# Mutating a nanobody against a HutD/Ves family protein

The target is a HutD/Ves family protein from Burkholderia contaminans: MSPTLIRSTTLVASPWKNGGGITREVASRENAWRVSIADIDRDGPFSRFDGIDRLLMVFDGTGMTLGDAGVLGKFDVARFPGEAPVTAHLADGPVRVFNLMTYRGAARASVDIVRAPGCWAVAADTALLLCAQGSVKVQAGPTFIALTPLDTLRIDKANPVEIAIEGDGVLVCTSLDTEADS

The starting nanobody, numbered sequentially along its chain, is: QVQLQESGGGLVQAGDSLRLSCAASGRTFSTYFMGWFRQAPGKEREFVAGISLSGSLTHYADFVKGRFTISRDNVKNTVYLQMNSLKPEDTAVYYCAASSNVRSWTGLESYDYWGQGTQVTVSS

Predicted starting complex, target first:
């Protein structure tokens, strides 16, 4: 396995053209998947992406609605095709979201929320452990890493790995596999 | 599906040791995180110890660290709780639990399968 620490301070903020938010890409694999964090501070439509499936999770703020769905509160998940015309309506003030995009047919993903103290076992091409809340200490093999919000531990070639998660924080744990070679 | 059956409980004196066993049947035991919980009369069920799929990672409730040891044998499909230096406060029904997807060691909702429990009574 190959661990890489992605500190929140290294994430590049990309303001939206309409001024309603900021996106920070956490990690991606060309033609397969993209994981990002967005801060949304006003209502508005999401961009459309042909051939993309999206998973969106609110992890800070009071929540929002997407289209005709009910309010998405903290750690609620919405899944929708990238082609769908989706508009966000904030419940009360800004929200922070986790955004996972997969190219349809090119990648598969699963997402789990792990609350410290916990343990996560993963076998995947790429695993991402994003600290959403609080602070954690992560042990993955010989690697010991402290994470605070918006830090991510990336693990490539998890074949498999058991990960100890200590502290009082919450992680969004994503497993990602590409299907192009199978 | 996995089915769990605890054994090894009984009546002991304070300071004694006791080893609980939890036998698993059904699907592959090595694919489950395992935990021990306990419930005293009138109290909520509480986490005691947990162990990862391979047995390489363990976690203990603060009140039992240093006295109890969790272990597993994936050949015999059994998880154990070695309890040393028992106190009257350890009196409870002890439950074995299993999860294919642990999201928290201490949360009851993280565990999908439960044994029927075995009584441990520690007299002063």
């Amino acid at each position: 396995m190959s661990p890489t620490l992605i500190r929140s301070t290294t994430l590049v903020a990309s303001p939206w053209k309409n001024g309603g938010g900021i996106t920070r890409e956490v990690a991606s694999r060309e033609n397969a998947w993209r994981v990002s964090i967005a801060d949304i501070d006003r209502d508005g439509p999401f961009s459309r992406f042909d051939g993309i499936d999206r998973l969106l999770m609110v992890f800070d703020g009071t929540g929002m609605t997407l289209g005709d769905a009910g309010v998405l509160g903290k750690f609620d998940v919405a899944r929708f095709p990238g082609e769908a015309p989706v508009t966000a309506h904030l419940a009360d003030g800004p929200v922070r979201v986790f955004n996972l995009m997969t190219y349809r047919g090119a990648a598969r993903a699963s997402v789990d929320i792990v609350r410290a103290p916990g343990c996560w076992a993963v076998a995947a091409d790429t695993a991402l452990l994003l600290c959403a809340q609080g602070s954690v200490k992560v042990q993955a093999g010989p690697t010991f890493i402290a994470l605070t919000p918006l830090d991510t531990l990336r693990i490539d070639k998890a074949n498999p790995v058991e990960i100890a998660i200590e502290g009082d924080g919450v992680l969004v744990c994503t497993s990602l596999d590409t299907e192009a070679d199978s | 599906q996995v089915q769990l059956q605890e054994s090894g409980g009984g009546l002991v004196q304070a300071g004694d040791s006791l080893r609980l066993s939890c036998a698993a049947s059904g699907r592959t035991f090595s694919t489950y995180f395992m935990g021990w919980f306990r419930q005293a009369p009138g109290k909520e069920r509480e986490f005691v110890a947990g162990i990862s799929l391979s047995g390489s990672l363990t976690h203990y409730a603060d009140f039992v660290k240093g006295r109890f040891t969790i272990s597993r044998d994936n050949v015999k499909n059994t998880v154990y709780l070695q309890m040393n230096s028992l106190k009257p406060e350890d009196t409870a029904v002890y439950y074995c639990a299993a999860s294919s997807n642990v999201r928290s060691w201490t949360g009851l909702e993280s565990y999908d399968y439960w044994g029927q429990g075995t009584q441990v009574t520690v007299s002063s």

All structures and changes in binding here are computed, not measured.

Trial 1. Ser56Gly replaces a CDR2 serine that hydrogen-bonds to the target's Glu162, and Ser104Asn a CDR3 serine that grazes its Arg115, Pro117 and Gly118. What the pair does to predicted binding is weaken it sharply. Gly56 makes no lasting contact, and Asn104 only skims the same stretch plus Ala116. The lost hydrogen bond may contribute, but the two effects can't be separated.

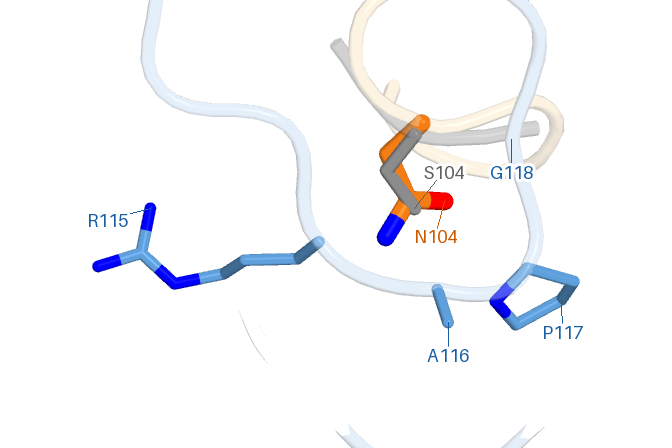
Ser104Asn beside target residues Arg115 to Gly118, with the old side chain gray, the new one orange and the target blue. In every panel, a dashed line is a polar contact in that particular model; the text counts only contacts that most of the models share.

Trial 2. Phe33Met changes a CDR1 ring resting on the target's Cys119 and Ala121, while Ser52Ala removes a CDR2 hydroxyl bonded to its Glu162. Carrying both, the binder forms a far weaker modelled interaction than the baseline. Met33 keeps the packing and adds Trp120, but Ala52 hardly reaches the target. The binder also loses Ser56's bond to Glu162 and Leu57's contact with Ile163, so a loosened CDR2 is a plausible cause.

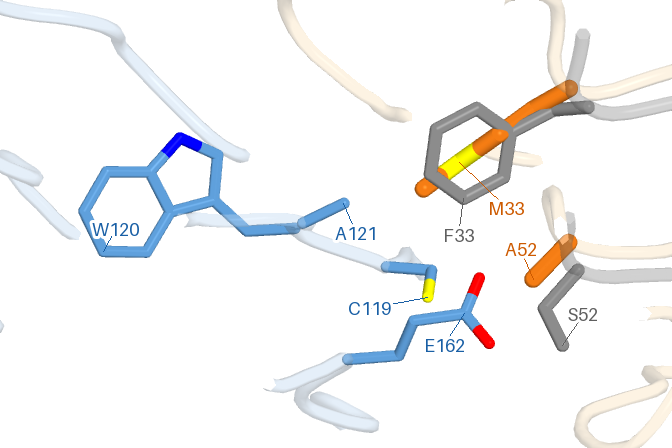
Phe33Met and Ser52Ala with the target's Cys119, Trp120, Ala121 and Glu162.

Trial 3. Ser56Tyr replaces a hydrogen-bond partner of the target's Glu162, and Arg103Thr changes a CDR3 residue paired backbone to backbone with its Arg115. After these mutations, predicted affinity is much lower. Tyr56 just brushes Glu162, while Thr103 keeps the backbone bond and leans on Ile113. Either the missing serine bond or the missing positive charge could be responsible.

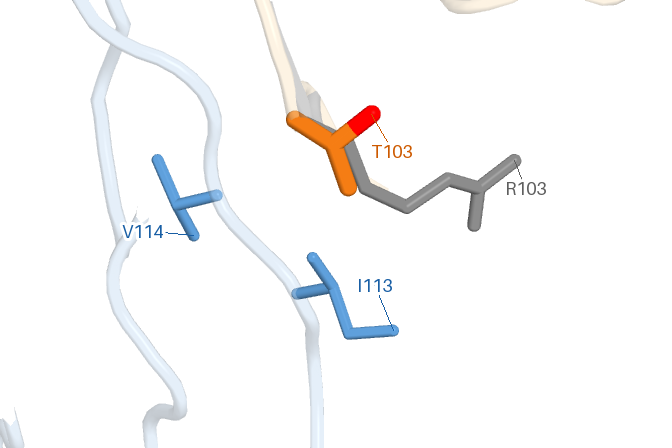
Arg103Thr near the target's Ile113 and Val114.

Trial 4. Arg103Ile alone puts a branched hydrocarbon at the position whose backbone bonds to the target's Arg115. The variant is predicted to be strongly affinity-lowering. It yields no reliable bound structure. Isoleucine can make the same backbone bond, so the loss probably involves the side chain, perhaps its charge.

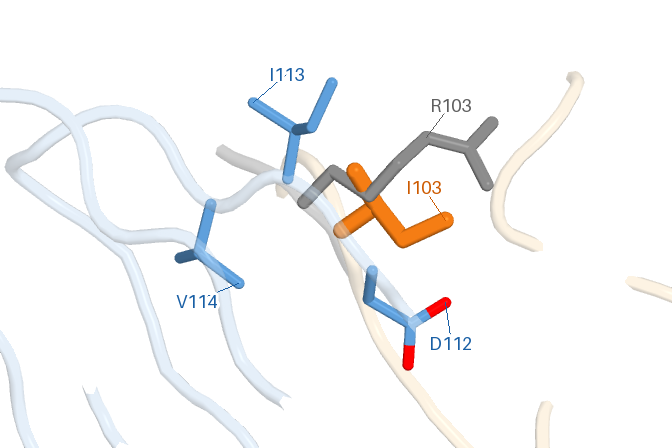
Arg103Ile beside the target's Asp112, Ile113 and Val114.

Trial 5. Trp105Val shrinks a CDR3 residue that covers the target's Pro117, Gly118 and Cys119 and shares a backbone bond with Pro117. It is worth a look because it severely impairs computed binding. The complex can't be modelled with confidence. Valine is presumably too small to replace a broad ring lying across this stretch.

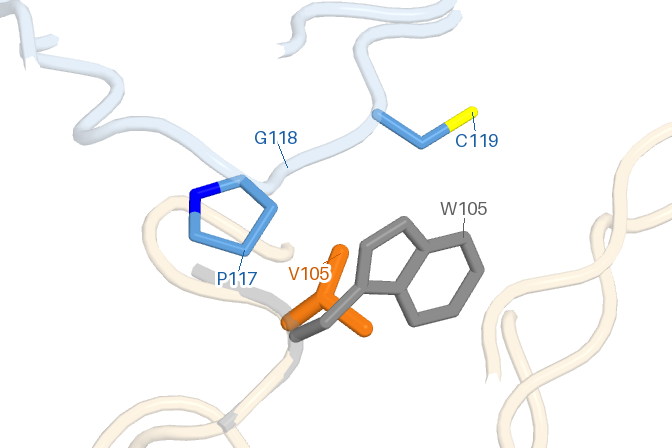
Trp105Val laid onto the baseline's pose, with the target's Pro117, Gly118 and Cys119.

Trial 6. Leu57Phe enlarges a CDR2 side chain sitting against the target's Glu162, Ile163 and Ala164. With it in place, predicted binding rises, and this becomes the baseline. Phe57 keeps those contacts and reaches Gln139, probably because a flat ring covers more of the strand surface. The binder's Phe33 also gains Trp120, and Leu53 settles against Glu162. Ser56 loses its bond to Glu162, so that bond is apparently dispensable here.

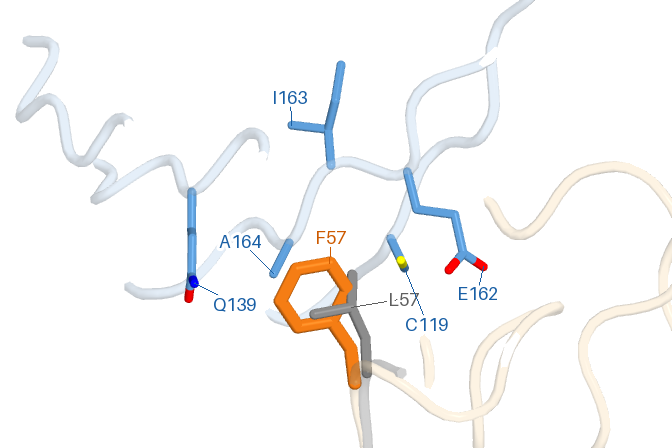
Leu57Phe with the target's Cys119, Gln139, Glu162, Ile163 and Ala164.

Trial 7. Asn101Arg adds a positive charge where CDR3 hydrogen-bonds to the target's Asp112. What it does to modelled binding is weaken it. Arg101 forms a salt bridge with Asp112, and the binder's Arg103 now touches Ile113. These gains don't explain the decline, though two nearby arginines may crowd or repel each other.

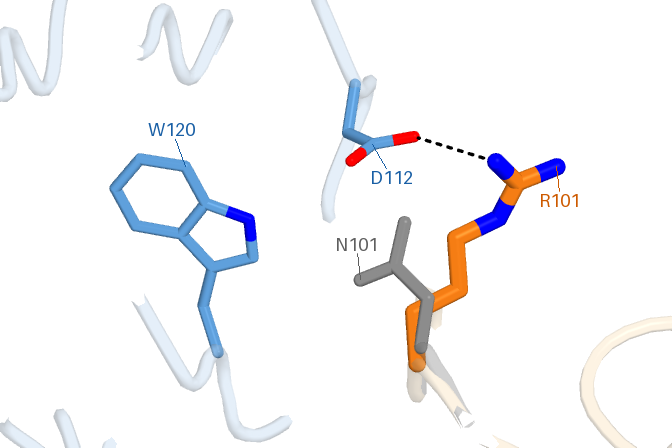
Asn101Arg with the target's Asp112 and Trp120.

Trial 8. Val102Ile lengthens a CDR3 side chain that only grazes the target's Cys119. Carrying it, the binder is expected to hold the target more weakly than the baseline does. Ile102 rests properly on Cys119, but the binder's Phe33 loses Trp120. Extra bulk here may come at the expense of neighbouring contacts.

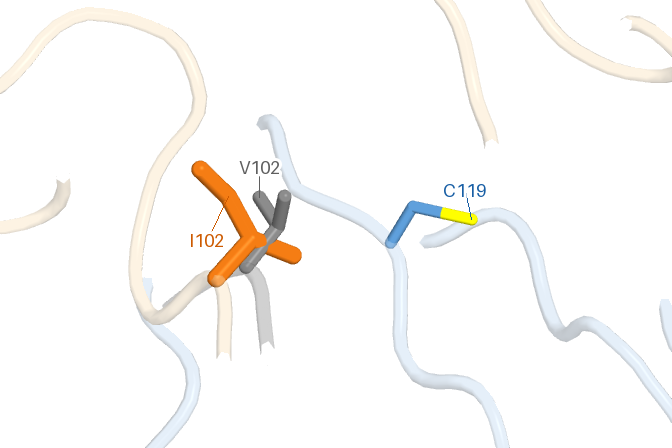
Val102Ile beside the target's Cys119.

Trial 9. Leu53Pro changes a CDR2 residue that lies on the target's Ala121 and Glu162 and bonds to the latter through its backbone. Asn101Arg accompanies it, replacing the hydrogen-bond partner of Asp112. After both, predicted affinity is about the same, and the baseline stays. Proline has no backbone NH to donate, and Pro53 scarcely meets Glu162. Arg101 packs and forms a salt bridge with Asp112, while the binder's Val102 gains Cys119 and Arg103 gains Ile113. Why this fares better than Asn101Arg alone is unclear.

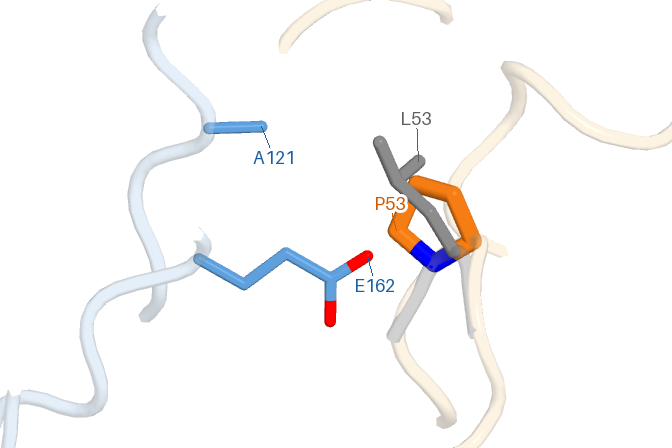
Leu53Pro with the target's Ala121 and Glu162.

Trial 10. Leu53Pro now joins Arg103Ile, altering residues whose backbones bond to the target's Glu162 and Arg115, respectively. This variant is predicted to be heavily affinity-lowering. Pro53 touches Glu162 without the hydrogen bond, while Ile103 keeps its backbone bond and lies on Ile113 and Val114. Since proline was tolerated in trial 9, losing the arginine is the likelier problem.

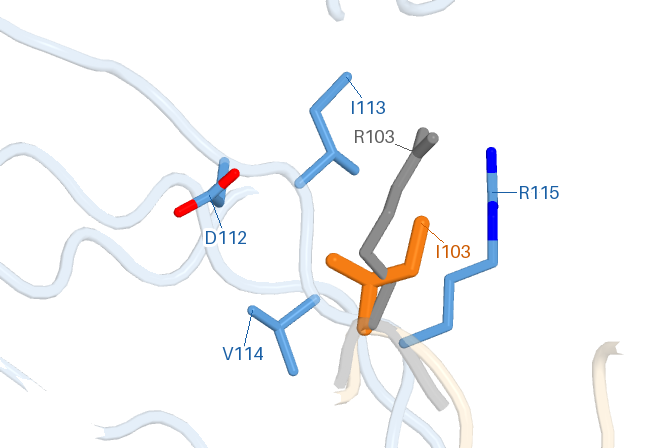
Arg103Ile alongside target residues Asp112 to Arg115.

Trial 11. Val102Pro puts a rigid ring at the CDR3 position that brushes the target's Cys119. The mutation is notable because it greatly impairs predicted binding. Pro102 makes only faint contact with Val114 and Cys119. So little changes at the interface that the likely cost is a constrained loop backbone.

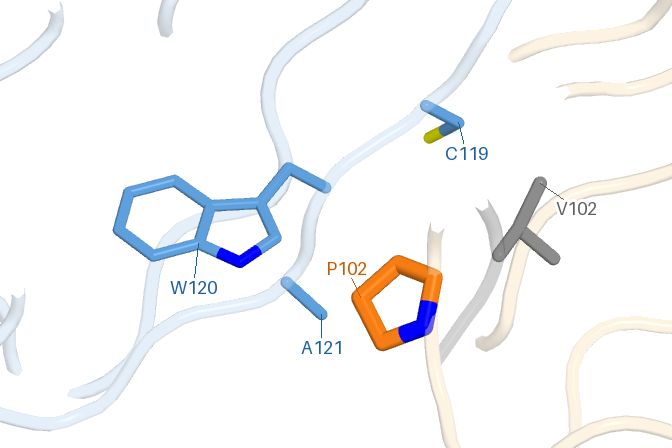
Val102Pro near the target's Cys119, Trp120 and Ala121.

Trial 12. Ser52Arg and Asn101Ile replace hydrogen-bond partners of the target's Glu162 and Asp112, respectively. With both in place, computed binding falls steeply. No trustworthy pose emerges. Arginine may be too long for the serine's spot despite its complementary charge, and isoleucine offers aspartate no polar partner. Either could be at fault.

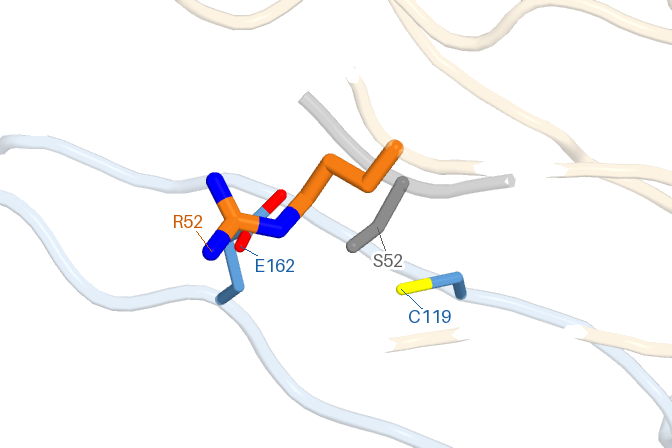
Ser52Arg laid onto the baseline's pose, with the target's Cys119 and Glu162.

Trial 13. Arg103Lys swaps one positive side chain for another at the backbone bond to the target's Arg115. What it does to predicted binding is leave it essentially as is, so the baseline is kept. Lys103 retains the bond. Set against isoleucine and threonine, this suggests that charge matters more than arginine's exact shape.

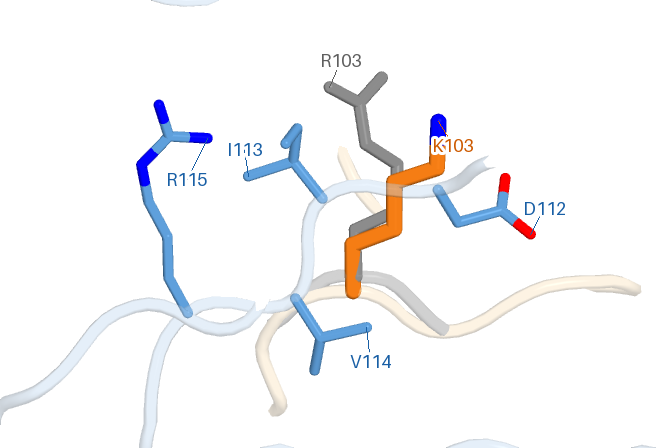
Arg103Lys alongside target residues Asp112 to Arg115.

Trial 14. Asn101Arg and Arg103Ile come together, changing the residues bonded to the target's Asp112 and Arg115. Carrying both, the binder forms a stronger predicted interaction and becomes the baseline. Arg101 makes the salt bridge with Asp112, while Ile103 moves its backbone bond to Cys119 and packs there. The binder's Val102 gains Asp112, Val114 and Trp120, though Leu53 stops packing on Glu162 and Phe57 leaves Ile163. Each mutation was unfavorable alone. Together they seem to relocate the positive charge and let CDR3 settle differently.

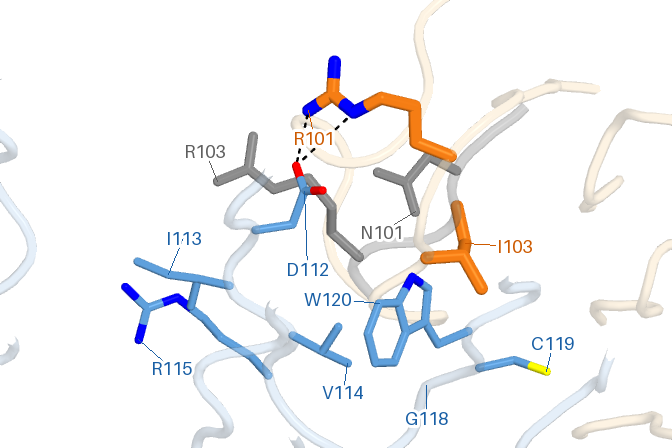
Asn101Arg and Arg103Ile with target residues Asp112 to Arg115 and Gly118 to Trp120.

Trial 15. Val102Ala trims the side chain now against the target's Asp112, Val114 and Trp120, and Thr106Leu replaces a CDR3 residue with no consistent contact. After the pair, modelled affinity is higher, and both enter the baseline. Ala102 keeps only Asp112, Leu106 reaches Pro117, and the binder's Arg101 gains a backbone bond with Ala121. Alanine may let the loop sit closer while leucine adds hydrophobic cover, but neither is tested alone.

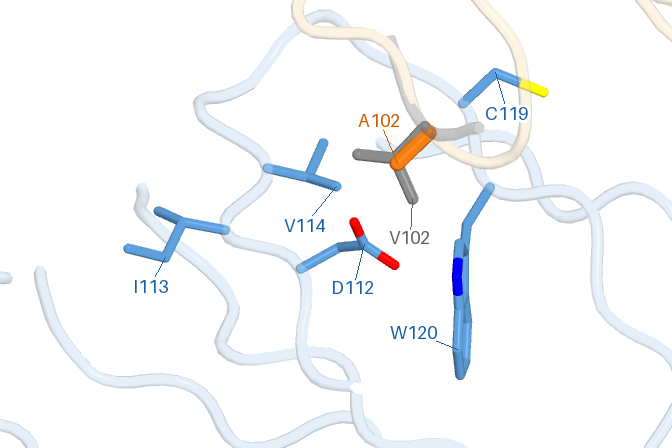
Val102Ala with the target's Asp112, Ile113, Val114, Cys119 and Trp120.

Trial 16. Ser52Arg replaces the hydroxyl bonded to the target's Glu162, and Ala102Asp changes the methyl group against its Asp112. The variant is predicted to be strongly affinity-lowering. No dependable complex is obtained. Asp102 would put like charges side by side, and Arg52 may not fit, so the cause remains ambiguous.

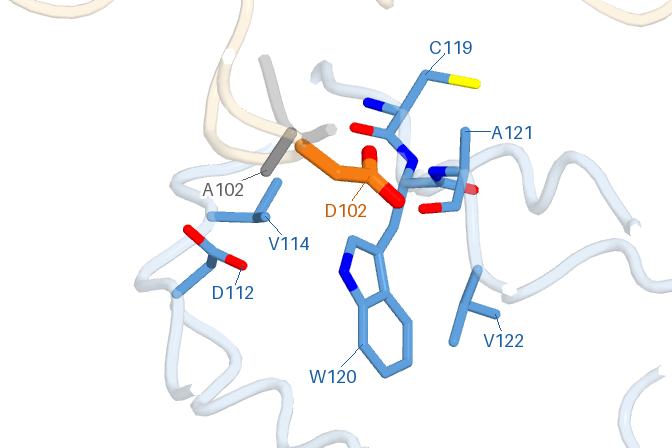
Ala102Asp laid onto the baseline's pose, with target residues Asp112, Val114 and Cys119 to Val122.

The best design comes from trial 15 and carries Leu57Phe, Asn101Arg, Val102Ala, Arg103Ile and Thr106Leu. It has a confidently modelled interface and far better predicted binding than the start: QVQLQESGGGLVQAGDSLRLSCAASGRTFSTYFMGWFRQAPGKEREFVAGISLSGSFTHYADFVKGRFTISRDNVKNTVYLQMNSLKPEDTAVYYCAASSRAISWLGLESYDYWGQGTQVTVSS

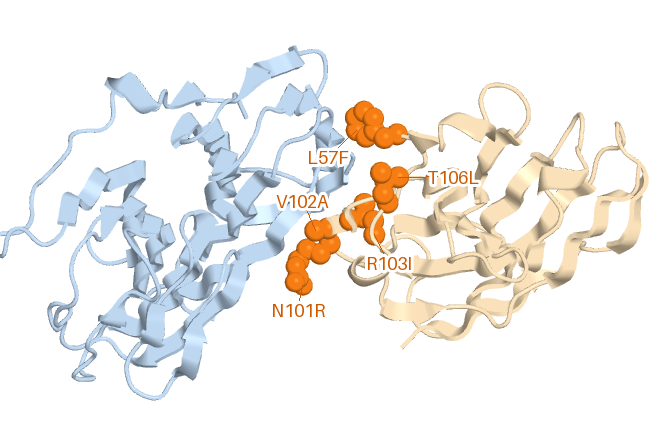
The final complex, with the target pale blue, the binder pale orange and the mutated side chains as orange spheres.

Against this target, the predictions favor a polar grip on Glu162 from the binder's Ser52, Ser54 and Leu53 backbone, with an aromatic at 57 covering the target's Gln139, Glu162 and Ala164. The target's Pro117 to Ala121 stretch suits large rings and hydrophobic side chains, supplied by Phe33, His59, Ile103, Trp105 and Leu106. Backbone bonds from binder positions 101, 103 and 105 secure that stretch, and Ser104 bonds to the backbone of the target's Arg115.

The predictions also favor one positive charge across binder positions 101 and 103, best as Arg101 facing the target's Asp112, paired with Ile103 and a small residue at 102. They argue against leaving both positions uncharged, shrinking Trp105, or putting isoleucine or proline at 102. Replacing Ser52 or placing an acid at 102 also looks risky, although both were tried only in combination.